# Substitutions in a minibinder against an actinomycete NUDIX domain-containing protein

Target sequence: MSEPSSSSEVTPVIRQRVGAYGVLTREYAGARQLLLTRISPWDYGAGMWTLPGGGIDHGEHPDDGVRREFEEETSLRVHPVRPAVVTSLHVTDYNRAGVLEDFQGIGIVYFVEAEPGQDLDDLQILEQDSSTDAVEWINIDALGKTDRVLTNVAKAALTLLTAAPSAMR

Starting binder, 64 residues: MLKVLSMKVSPDGKRVEIEYETADGKKRRITILNEDSDDPEDIRALGIAFLRYLNKDVDLSNVE

Co-folded model of the target and the binder:
Amino acid sequence: MSEPSSSSEVTPVIRQRVGAYGVLTREYAGARQLLLTRISPWDYGAGMWTLPGGGIDHGEHPDDGVRREFEEETSLRVHPVRPAVVTSLHVTDYNRAGVLEDFQGIGIVYFVEAEPGQDLDDLQILEQDSSTDAVEWINIDALGKTDRVLTNVAKAALTLLTAAPSAMR
Amino acid sequence: MLKVLSMKVSPDGKRVEIEYETADGKKRRITILNEDSDDPEDIRALGIAFLRYLNKDVDLSNVE
Repeated sequence: MSEPSSSSEVTPVIRQRVGAYGVLTREYAGARQLLLTRISPWDYGAGMWTLPGGGIDHGEHPDDGVRREFEEETSLRVHPVRPAVVTSLHVTDYNRAGVLEDFQGIGIVYFVEAEPGQDLDDLQILEQDSSTDAVEWINIDALGKTDRVLTNVAKAALTLLTAAPSAMR
Repeated sequence: MLKVLSMKVSPDGKRVEIEYETADGKKRRITILNEDSDDPEDIRALGIAFLRYLNKDVDLSNVE
């Protein structure tokens, strides 16, 4: 074929990222809570609330990725218990540099447990210039009633945590 | 200011297509597919959040 595409067609740059994320819950003051983080203003998904986690490094097992990212973003040491769900989000658009991207984010979501001996209210973001600018325990019953916008991974986790037990299997 | 021109959510609630105009007048389209939710409010919120990553000020008046 010798005829080009329509004048506005640009071949997108293909990108794929695998992230590992942790679902940590607790019972506190009669409510079930989920630990969430807020994405900083300069990162993809700015202002949204998500699960602690992030992109796994090249050569890193996702189990190790979730432990590392969780500690960096919350100061809590956790271990993965089991996979909860795998998510896929697809976005096609121009980035801030004006480059058209065809992006897929694959999320590996784990249920995690906190290592013993930690104060679960002593939350700190350890990484300098972090992609995370807030960390908070949030009542699960309140998440559907707030103006917080959840990432796809956080929403998938919330759906699992609020599903009726018989509907889950 | 980034101006939203249209926002179309697919019938299954998983995909949003947003046409927008950049501050310097370029017409563009963002397409988002979330395979793990069928709630149209979820994909709409994602769409708006991704536009705000590109530009802090987003004019939604054409689609409200």

The binder's third strand pairs with a target strand running through Ser88, His90 and Thr92. Its helix rests against target Tyr44, Met48, Leu89 and Val91, while target Asp93 and Lys155 offer charged partners. Every structure and binding effect described here is computed rather than measured.

Each mutant is made from the incumbent, the best design so far. Substituted residues always belong to the binder.

## Mutant 1

Would changing aspartate 36 to serine and alanine 49 to valine make binding weaker or stronger? Asp36 touches target Thr87 and hydrogen-bonds to the target's Ser88 backbone; Ala49 meets target Met48.

Prediction: Much weaker, most likely. No reliable bound structure emerges, so contacts cannot show which substitution is responsible.

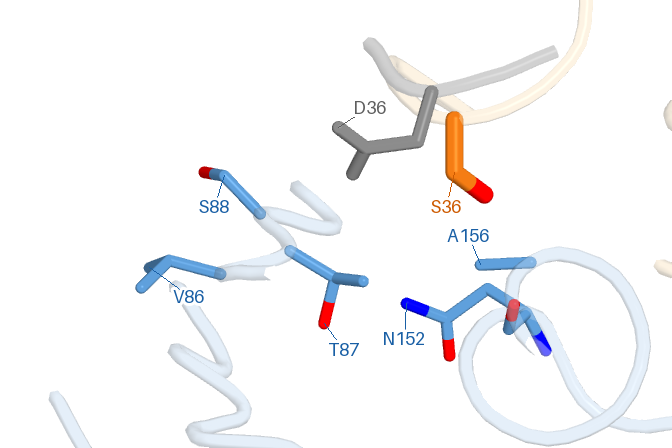
Aspartate 36 to serine, overlaid on the earlier pose, with the old side chain gray, the new one orange, and target Thr87, Ser88 and their neighbors blue. These views use one predicted model apiece and draw its polar contacts as dashes; the text follows the consensus of the predictions, so the two can differ.

## Mutant 2

How does predicted affinity respond to changing arginine 29 to glutamate and leucine 33 to asparagine? Arg29 grazes target Thr92 and Asp93; Leu33 rests on target His90 and pairs with its backbone.

Prediction: Affinity holds steady, and the starting design stays. Glu29 remains peripheral. Asn33 loses the packing but keeps the backbone hydrogen bond, which may be what matters more here.

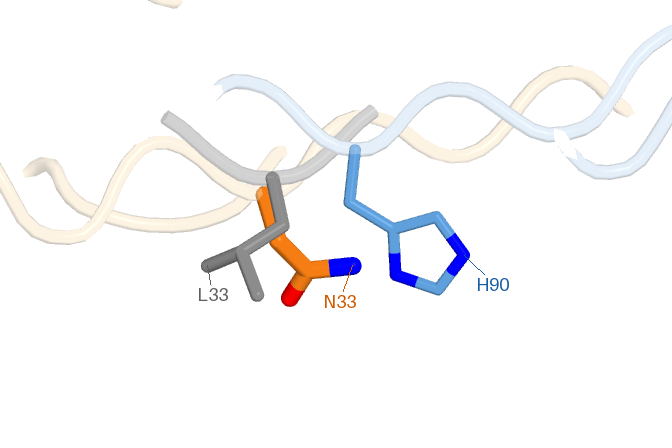
Leucine 33 to asparagine, beside target His90.

## Mutant 3

Suppose arginine 29 to lysine, isoleucine 30 to methionine, threonine 31 to isoleucine and leucine 46 to methionine are introduced. What happens? Arg29 is peripheral, Ile30 touches target Val91 and Asp93, Thr31 pairs with target Thr92, and Leu46 meets target Met48.

Prediction: Binding likely improves, and all four substitutions carry forward. Met46 keeps target Met48 and adds target Leu89, Thr151 and Asn152, while the strand substitutions gain no partners. Flexible, unbranched methionine may fit this surface better, though its effect is not isolated.

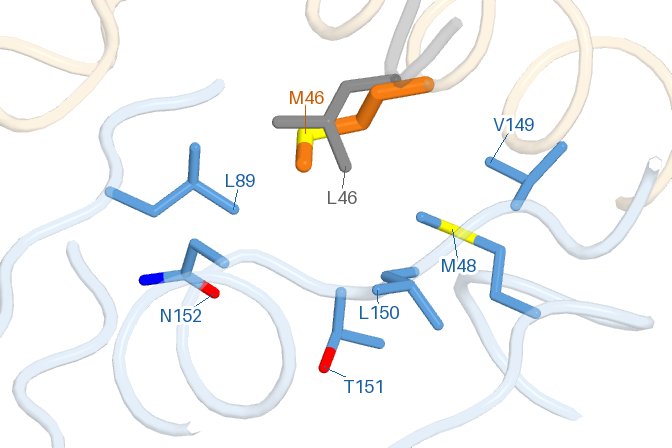
Leucine 46 to methionine, among target Met48, Leu89, Thr151 and Asn152.

## Mutant 4

With isoleucine 32 to leucine and methionine 46 to tyrosine, does binding match, exceed or fall short of the incumbent's? Ile32 touches target Val91; Met46 touches target Met48, Leu89, Thr151 and Asn152.

Prediction: It falls short. Leu32 adds target Leu89, and Tyr46 keeps the same neighbors, now hydrogen-bonding to target Asn152. The contacts do not explain the decline, though a rigid ring may fit less comfortably.

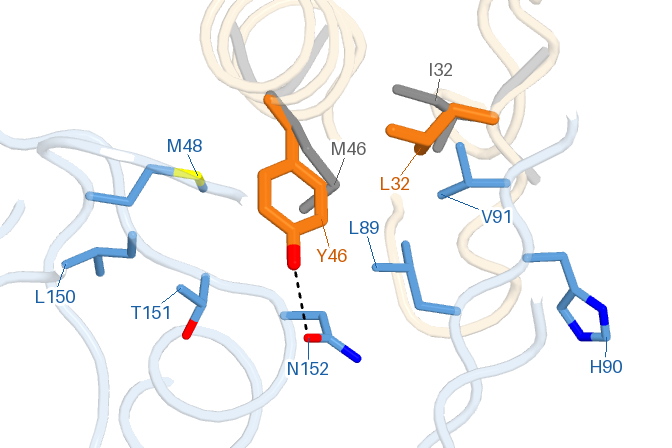
Methionine 46 to tyrosine and isoleucine 32 to leucine, near target Met48, Leu89, Val91 and Asn152.

## Mutant 5

Is binding weaker or stronger with aspartate 36 to tyrosine, aspartate 42 to asparagine, phenylalanine 50 to valine and tyrosine 53 to alanine? Asp36 bonds to target Ser88, and Asp42 to target Lys155. Phe50 covers target Tyr44, Gly45, Leu89 and Val91; Tyr53 lies along target Trp42 through Tyr44 and Arg96.

Prediction: Far weaker, most likely. Tyr36 finds new packing, but Asn42 loses the salt bridge, and Val50 and Ala53 give up most of the rings' contacts. Lost aromatic coverage and charge pairing plausibly both contribute.

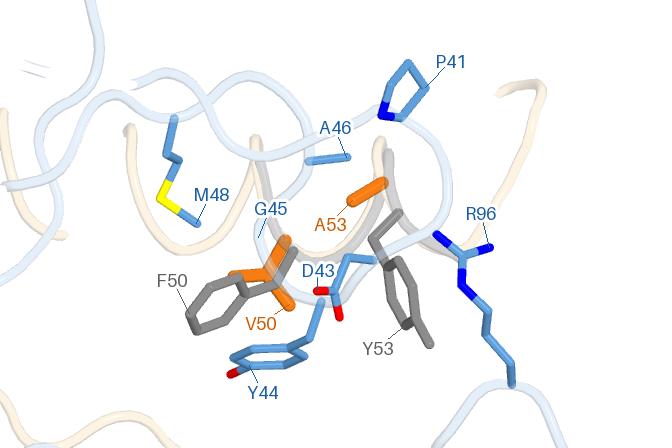
Tyrosine 53 to alanine and phenylalanine 50 to valine, near target Tyr44, Ala46 and Arg96.

## Mutant 6

What change in predicted affinity follows arginine 28 to tyrosine, isoleucine 31 to leucine, leucine 33 to isoleucine and aspartate 42 to glutamate? The original residues engage target Tyr94, Thr92, His90 and Lys155, respectively.

Prediction: Affinity falls sharply. Most of these substitutions look conservative, yet no convincing complex forms, and the cause is unresolved.

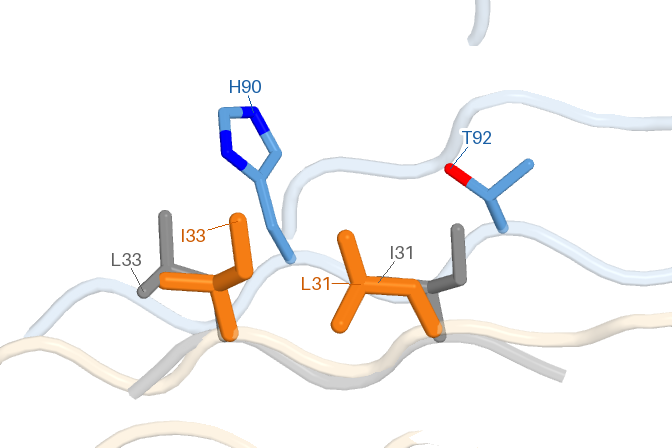
Isoleucine 31 to leucine and leucine 33 to isoleucine, overlaid on the earlier pose beside target His90 and Thr92.

## Mutant 7

What happens if tyrosine 20 to lysine, asparagine 34 to isoleucine, phenylalanine 50 to tyrosine and leucine 54 to tyrosine come together? Tyr20 hydrogen-bonds to target Asp93, Asn34 touches target Leu89, Phe50 spans target Tyr44, Gly45, Leu89 and Val91, and Leu54 skims target Asp93 and Tyr94.

Prediction: Binding probably weakens. Lys20 forms a salt bridge with target Asp93, and Ile34 and Tyr54 gain contacts, but Tyr50 leaves target Tyr44, Leu89 and Val91. Its hydroxyl may suit that hydrophobic patch poorly.

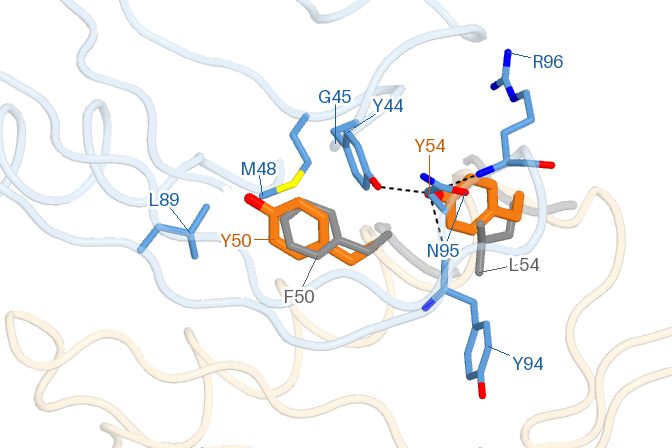
Phenylalanine 50 to tyrosine and leucine 54 to tyrosine, near target Tyr44, Met48, Leu89 and Tyr94.

## Mutant 8

Is the incumbent's binding retained, exceeded or missed with arginine 28 to phenylalanine, asparagine 34 to histidine, methionine 46 to glycine and leucine 54 to methionine? Arg28 touches target Tyr94, Asn34 and Met46 share target Leu89, and Leu54 is peripheral.

Prediction: Binding falls far short, with no dependable placement on the target. Glycine removes methionine's packing and tends to destabilize helices, which is one possible cause.

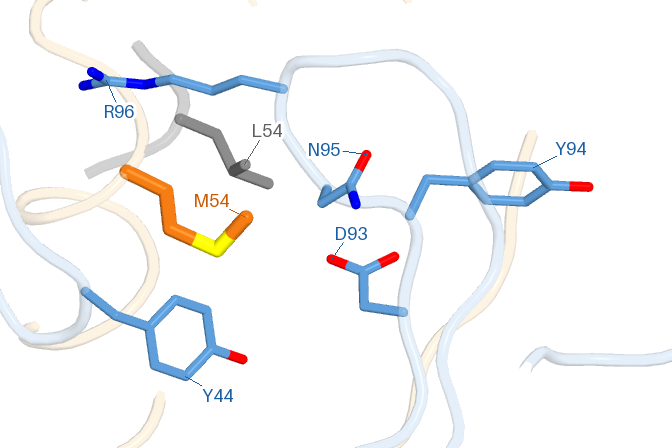
Leucine 54 to methionine, overlaid on the earlier pose near target Tyr44, Asp93 and Tyr94.

## Mutant 9

Would isoleucine 31 to methionine with isoleucine 32 to valine bind more weakly or more strongly? Ile31 pairs with the backbone of target Thr92, and Ile32 touches target Val91.

Prediction: Probably neither; the two designs are roughly equal, and the incumbent stays. Both contacts persist, presumably because backbone pairing needs no particular side chain and valine preserves isoleucine's branched, hydrophobic character.

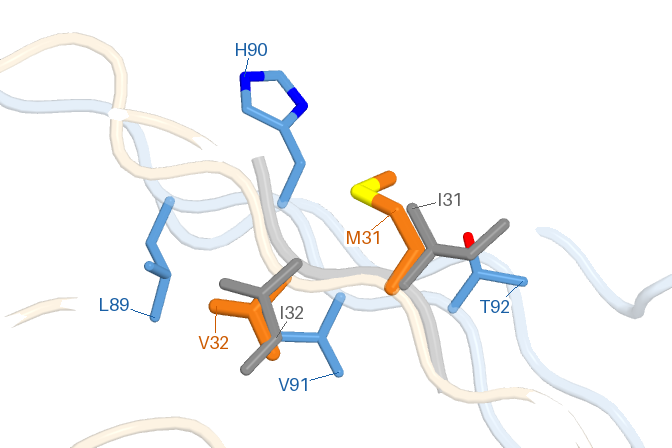
Isoleucine 31 to methionine and isoleucine 32 to valine, opposite target Leu89 through Thr92.

## Mutant 10

How does predicted affinity move with lysine 29 to tyrosine, aspartate 42 to glutamate, alanine 49 to glutamine and phenylalanine 50 to glutamine? Lys29 is peripheral, Asp42 pairs with target Lys155, Ala49 meets target Met48, and Phe50 reaches target Leu89 and Val91.

Prediction: Affinity falls steeply. Tyr29 reaches target Leu100, and Glu42 keeps the salt bridge. The glutamines hydrogen-bond to the target backbone at Gly45 and Ala46, but Gln50 loses target Leu89 and Val91. Polar bonds apparently do not repay the lost hydrophobic burial.

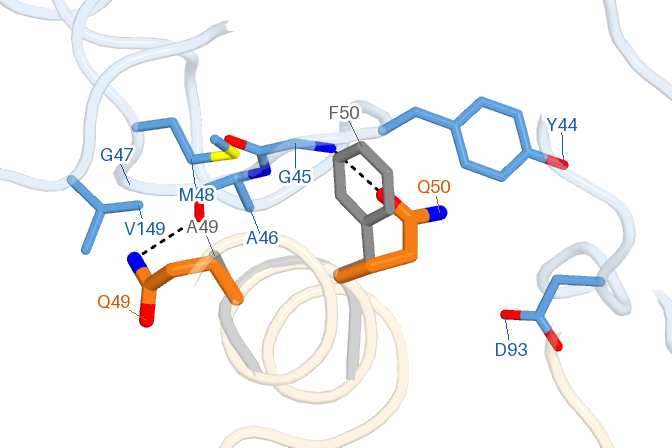
Phenylalanine 50 to glutamine and alanine 49 to glutamine, near target Tyr44, Gly45, Ala46 and Met48.

## Mutant 11

Suppose the binder takes tyrosine 20 to lysine, arginine 28 to glutamate, leucine 33 to phenylalanine and alanine 49 to serine. What follows? The original residues touch target Asp93, Tyr94, His90 and Met48, respectively.

Prediction: Binding probably weakens. Each position keeps its partner, but Glu28 puts a negative charge near target Asp93. That repulsion may offset the salt bridge Lys20 makes to the same residue.

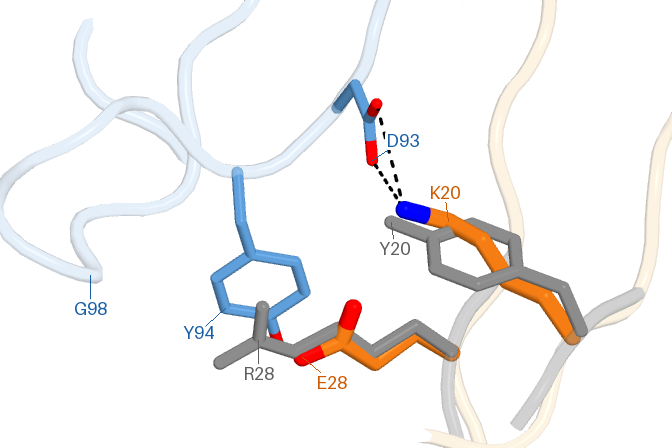
Arginine 28 to glutamate and tyrosine 20 to lysine, beside target Asp93 and Tyr94.

## Mutant 12

Does arginine 28 to lysine with isoleucine 31 to phenylalanine retain, exceed or fall short of the incumbent's binding? Arg28 lies against target Tyr94, and Ile31 pairs with target Thr92.

Prediction: It falls short. Both interactions survive, so the contacts offer no explanation. Arginine's flat charged group might suit the tyrosine ring better than lysine does, but Phe31 could equally be responsible.

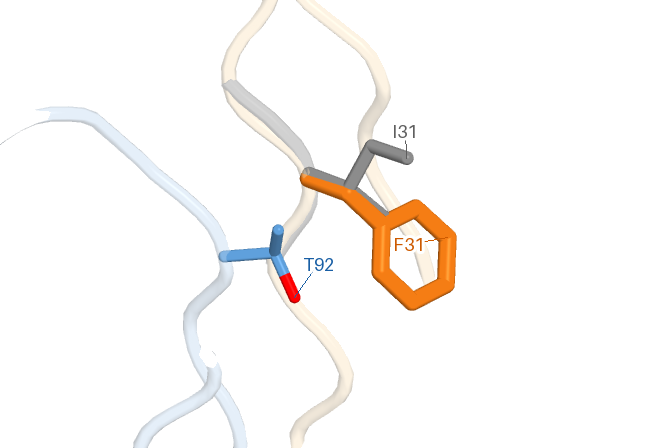
Isoleucine 31 to phenylalanine, beside target Thr92.

## Mutant 13

Would arginine 28 to valine, isoleucine 32 to tyrosine, aspartate 36 to asparagine and alanine 49 to leucine weaken or strengthen binding? The present partners are target Tyr94, Val91, Ser88 and Met48, respectively.

Prediction: They most likely weaken it greatly, leaving no trustworthy bound arrangement. Crowding by the larger Tyr32 and Leu49 is conceivable but unconfirmed.

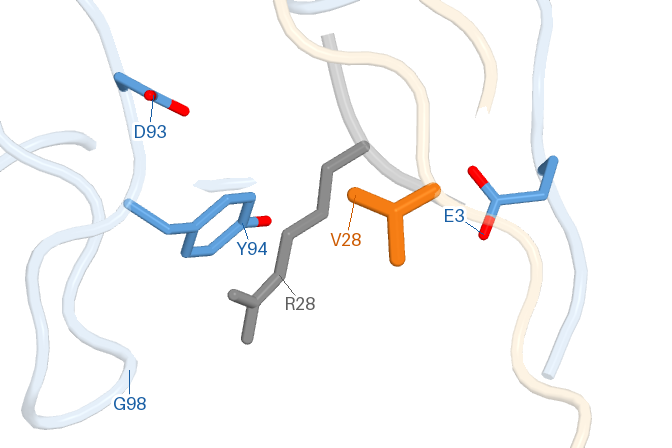
Arginine 28 to valine, near target Asp93, Tyr94 and Gly98.

## Mutant 14

What becomes of predicted affinity after glycine 13 to leucine, lysine 29 to arginine, isoleucine 32 to valine and aspartate 36 to glutamate? Gly13 and Lys29 make little contact, Ile32 touches target Val91, and Asp36 bonds to the target's Ser88 backbone.

Prediction: Affinity holds steady, and nothing carries forward. Glu36 trades that bond for packing against target Thr87, Asn152, Lys155 and Ala156, and binder Asp38 pairs with target Lys155. Binder Met46 loses target Leu89 and Asn152, so gains and losses may cancel.

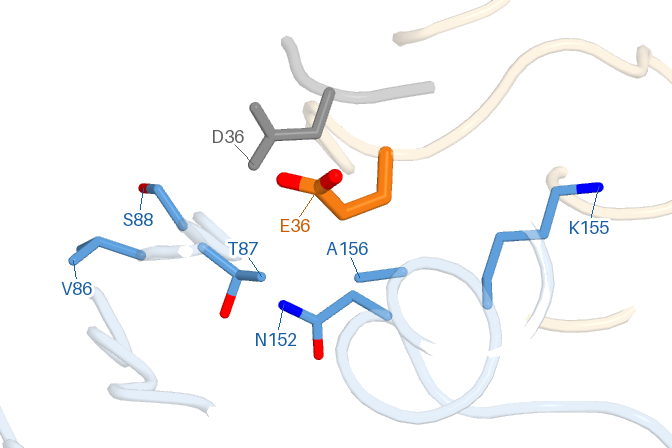
Aspartate 36 to glutamate, among target Thr87, Asn152, Lys155 and Ala156.

## Mutant 15

What happens to binding with arginine 28 to methionine, isoleucine 31 to tyrosine, alanine 45 to arginine and phenylalanine 50 to tyrosine? The original residues meet target Tyr94, Thr92, Val149 and the patch around Leu89, respectively.

Prediction: It probably weakens a great deal. Arg45 gains hydrogen bonds to the target backbone at Asp147 and Arg148, but binder Tyr50 and Met46 both miss target Leu89. The same loss occurs in mutant 7, suggesting that tyrosine disturbs this packing.

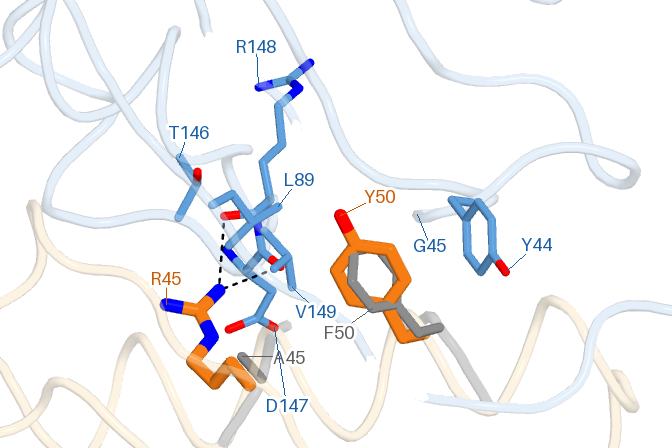
Phenylalanine 50 to tyrosine and alanine 45 to arginine, near target Tyr44, Leu89, Asp147 and Arg148.

## Mutant 16

Does binding match, exceed or trail the incumbent's with tyrosine 20 to phenylalanine, methionine 46 to valine, alanine 49 to valine and tyrosine 53 to tryptophan? Tyr20 hydrogen-bonds to target Asp93, Met46 and Ala49 share target Met48, and Tyr53 lines the target loop around Asp43.

Prediction: It trails badly. Val49 and Trp53 gain interactions, but Phe20 lacks the hydroxyl for target Asp93, and Val46 reaches only target Met48. With binder Phe50 also leaving target Leu89, the losses probably dominate.

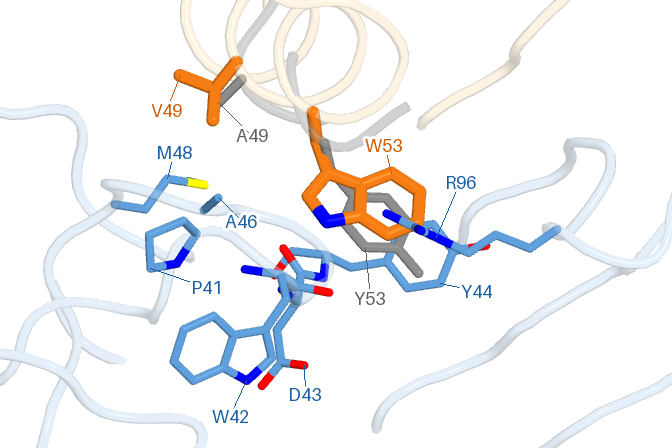
Tyrosine 53 to tryptophan and alanine 49 to valine, near target Trp42, Asp43, Met48 and Arg96.

## Mutant 17

Would aspartate 36 to glutamate with asparagine 55 to aspartate bind more weakly or more strongly? Asp36 bonds to the target's Ser88 backbone; Asn55 has no lasting partner on the target.

Prediction: More strongly, most likely, and both substitutions carry forward. The longer Glu36 keeps that bond, adds one to target Asn152, and touches target Thr87 and Ala156. Binder Asp38 replaces Asp42 as the partner of target Lys155. Glu36 lacks these hydrogen bonds in mutant 14, which may explain the difference, although Asp55 could contribute indirectly.

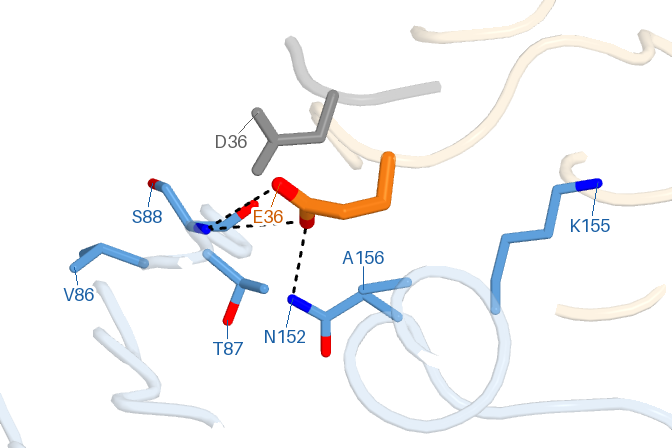
Aspartate 36 to glutamate, among target Thr87, Ser88, Asn152 and Ala156.

## Mutant 18

How does predicted affinity change with tyrosine 20 to phenylalanine, asparagine 34 to lysine, glutamate 35 to arginine and alanine 49 to valine? Tyr20 engages target Asp93, Asn34 touches target Leu89 and Asn152, Glu35 pairs with target Ser88, and Ala49 meets target Met48.

Prediction: Affinity falls sharply, with no credible complex to inspect. Phe20 and Val49 recur from mutant 16 and are suspects, as is added positive charge near target Lys155.

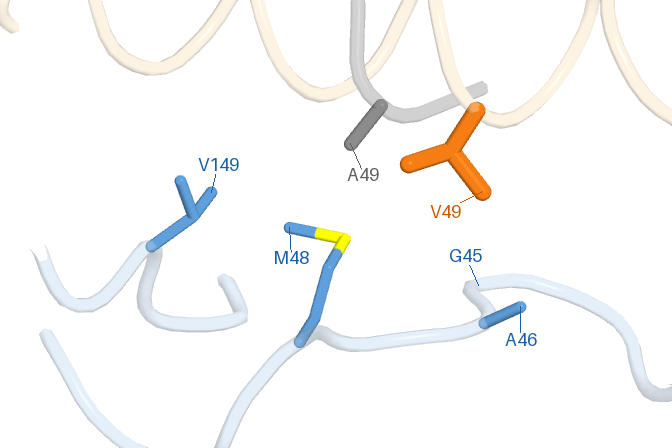
Alanine 49 to valine, near target Gly45, Ala46, Met48 and Val149.

## Mutant 19

Suppose asparagine 34 to aspartate, glutamate 36 to leucine, alanine 49 to arginine and tyrosine 53 to aspartate are introduced. What happens? Asn34 touches target Leu89 and Asn152, Glu36 bonds to target Ser88 and Asn152, Ala49 meets target Met48, and Tyr53 covers target Trp42 through Tyr44 and Arg96.

Prediction: Binding probably weakens. Arg49 and Asp53 find hydrogen bonds to the target backbone, but Asp34 loosens its contacts, Leu36 loses glutamate's bonds, and most of Tyr53's packing disappears. The new bonds seem insufficient compensation.

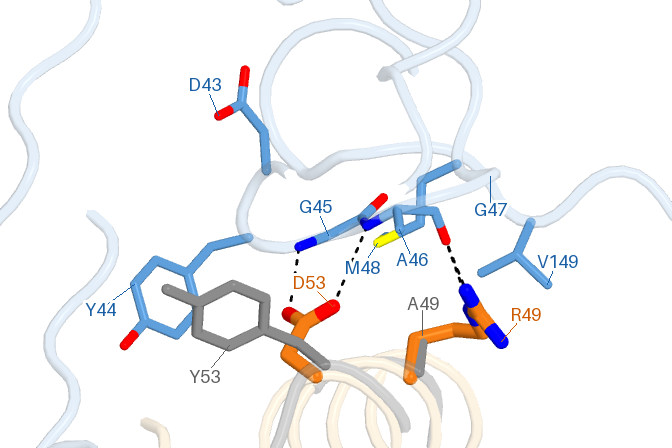
Tyrosine 53 to aspartate and alanine 49 to arginine, near target Tyr44, Gly45, Ala46 and Met48.

## What does this target want from a binder?

Mutant 17 is the best design overall, with a confidently modelled interface and better predicted binding than the start. It carries Lys29, Met30, Ile31 and Met46 from mutant 3, plus Glu36 and Asp55.

Final sequence: MLKVLSMKVSPDGKRVEIEYETADGKKRKMIILNEESDDPEDIRAMGIAFLRYLDKDVDLSNVE

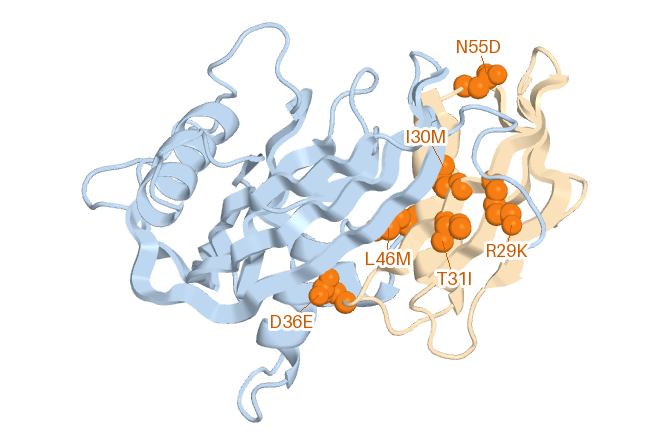
The final complex, with the target pale blue, the binder pale orange, and side chains that differ from the start as orange spheres.

Every mutant combines substitutions, so preferences at single positions are inferences. The predictions favor backbone pairing of binder positions 31, 33 and 35 with target Thr92, His90 and Ser88. Side chains along this strand have some freedom, with isoleucine or valine at position 32 against target Val91.

On the binder's helix, they favor flexible Met46 and small Ala49 against target Met48, nonpolar Phe50 between target Tyr44 and Leu89, and aromatic Tyr53 along the target's Trp42 loop and Arg96. Around this core, they favor the hydroxyl of binder Tyr20 at target Asp93, binder Arg28 on target Tyr94, and a glutamate at binder position 36 that hydrogen-bonds to target Ser88 and Asn152, with an acidic partner for target Lys155.

The predictions argue against shrinking binder residues 46, 50 or 53, enlarging residue 49, making residue 50 polar, or placing negative charge beside target Asp93. They also disfavor new hydrogen bonds that come at the cost of the central aromatic packing.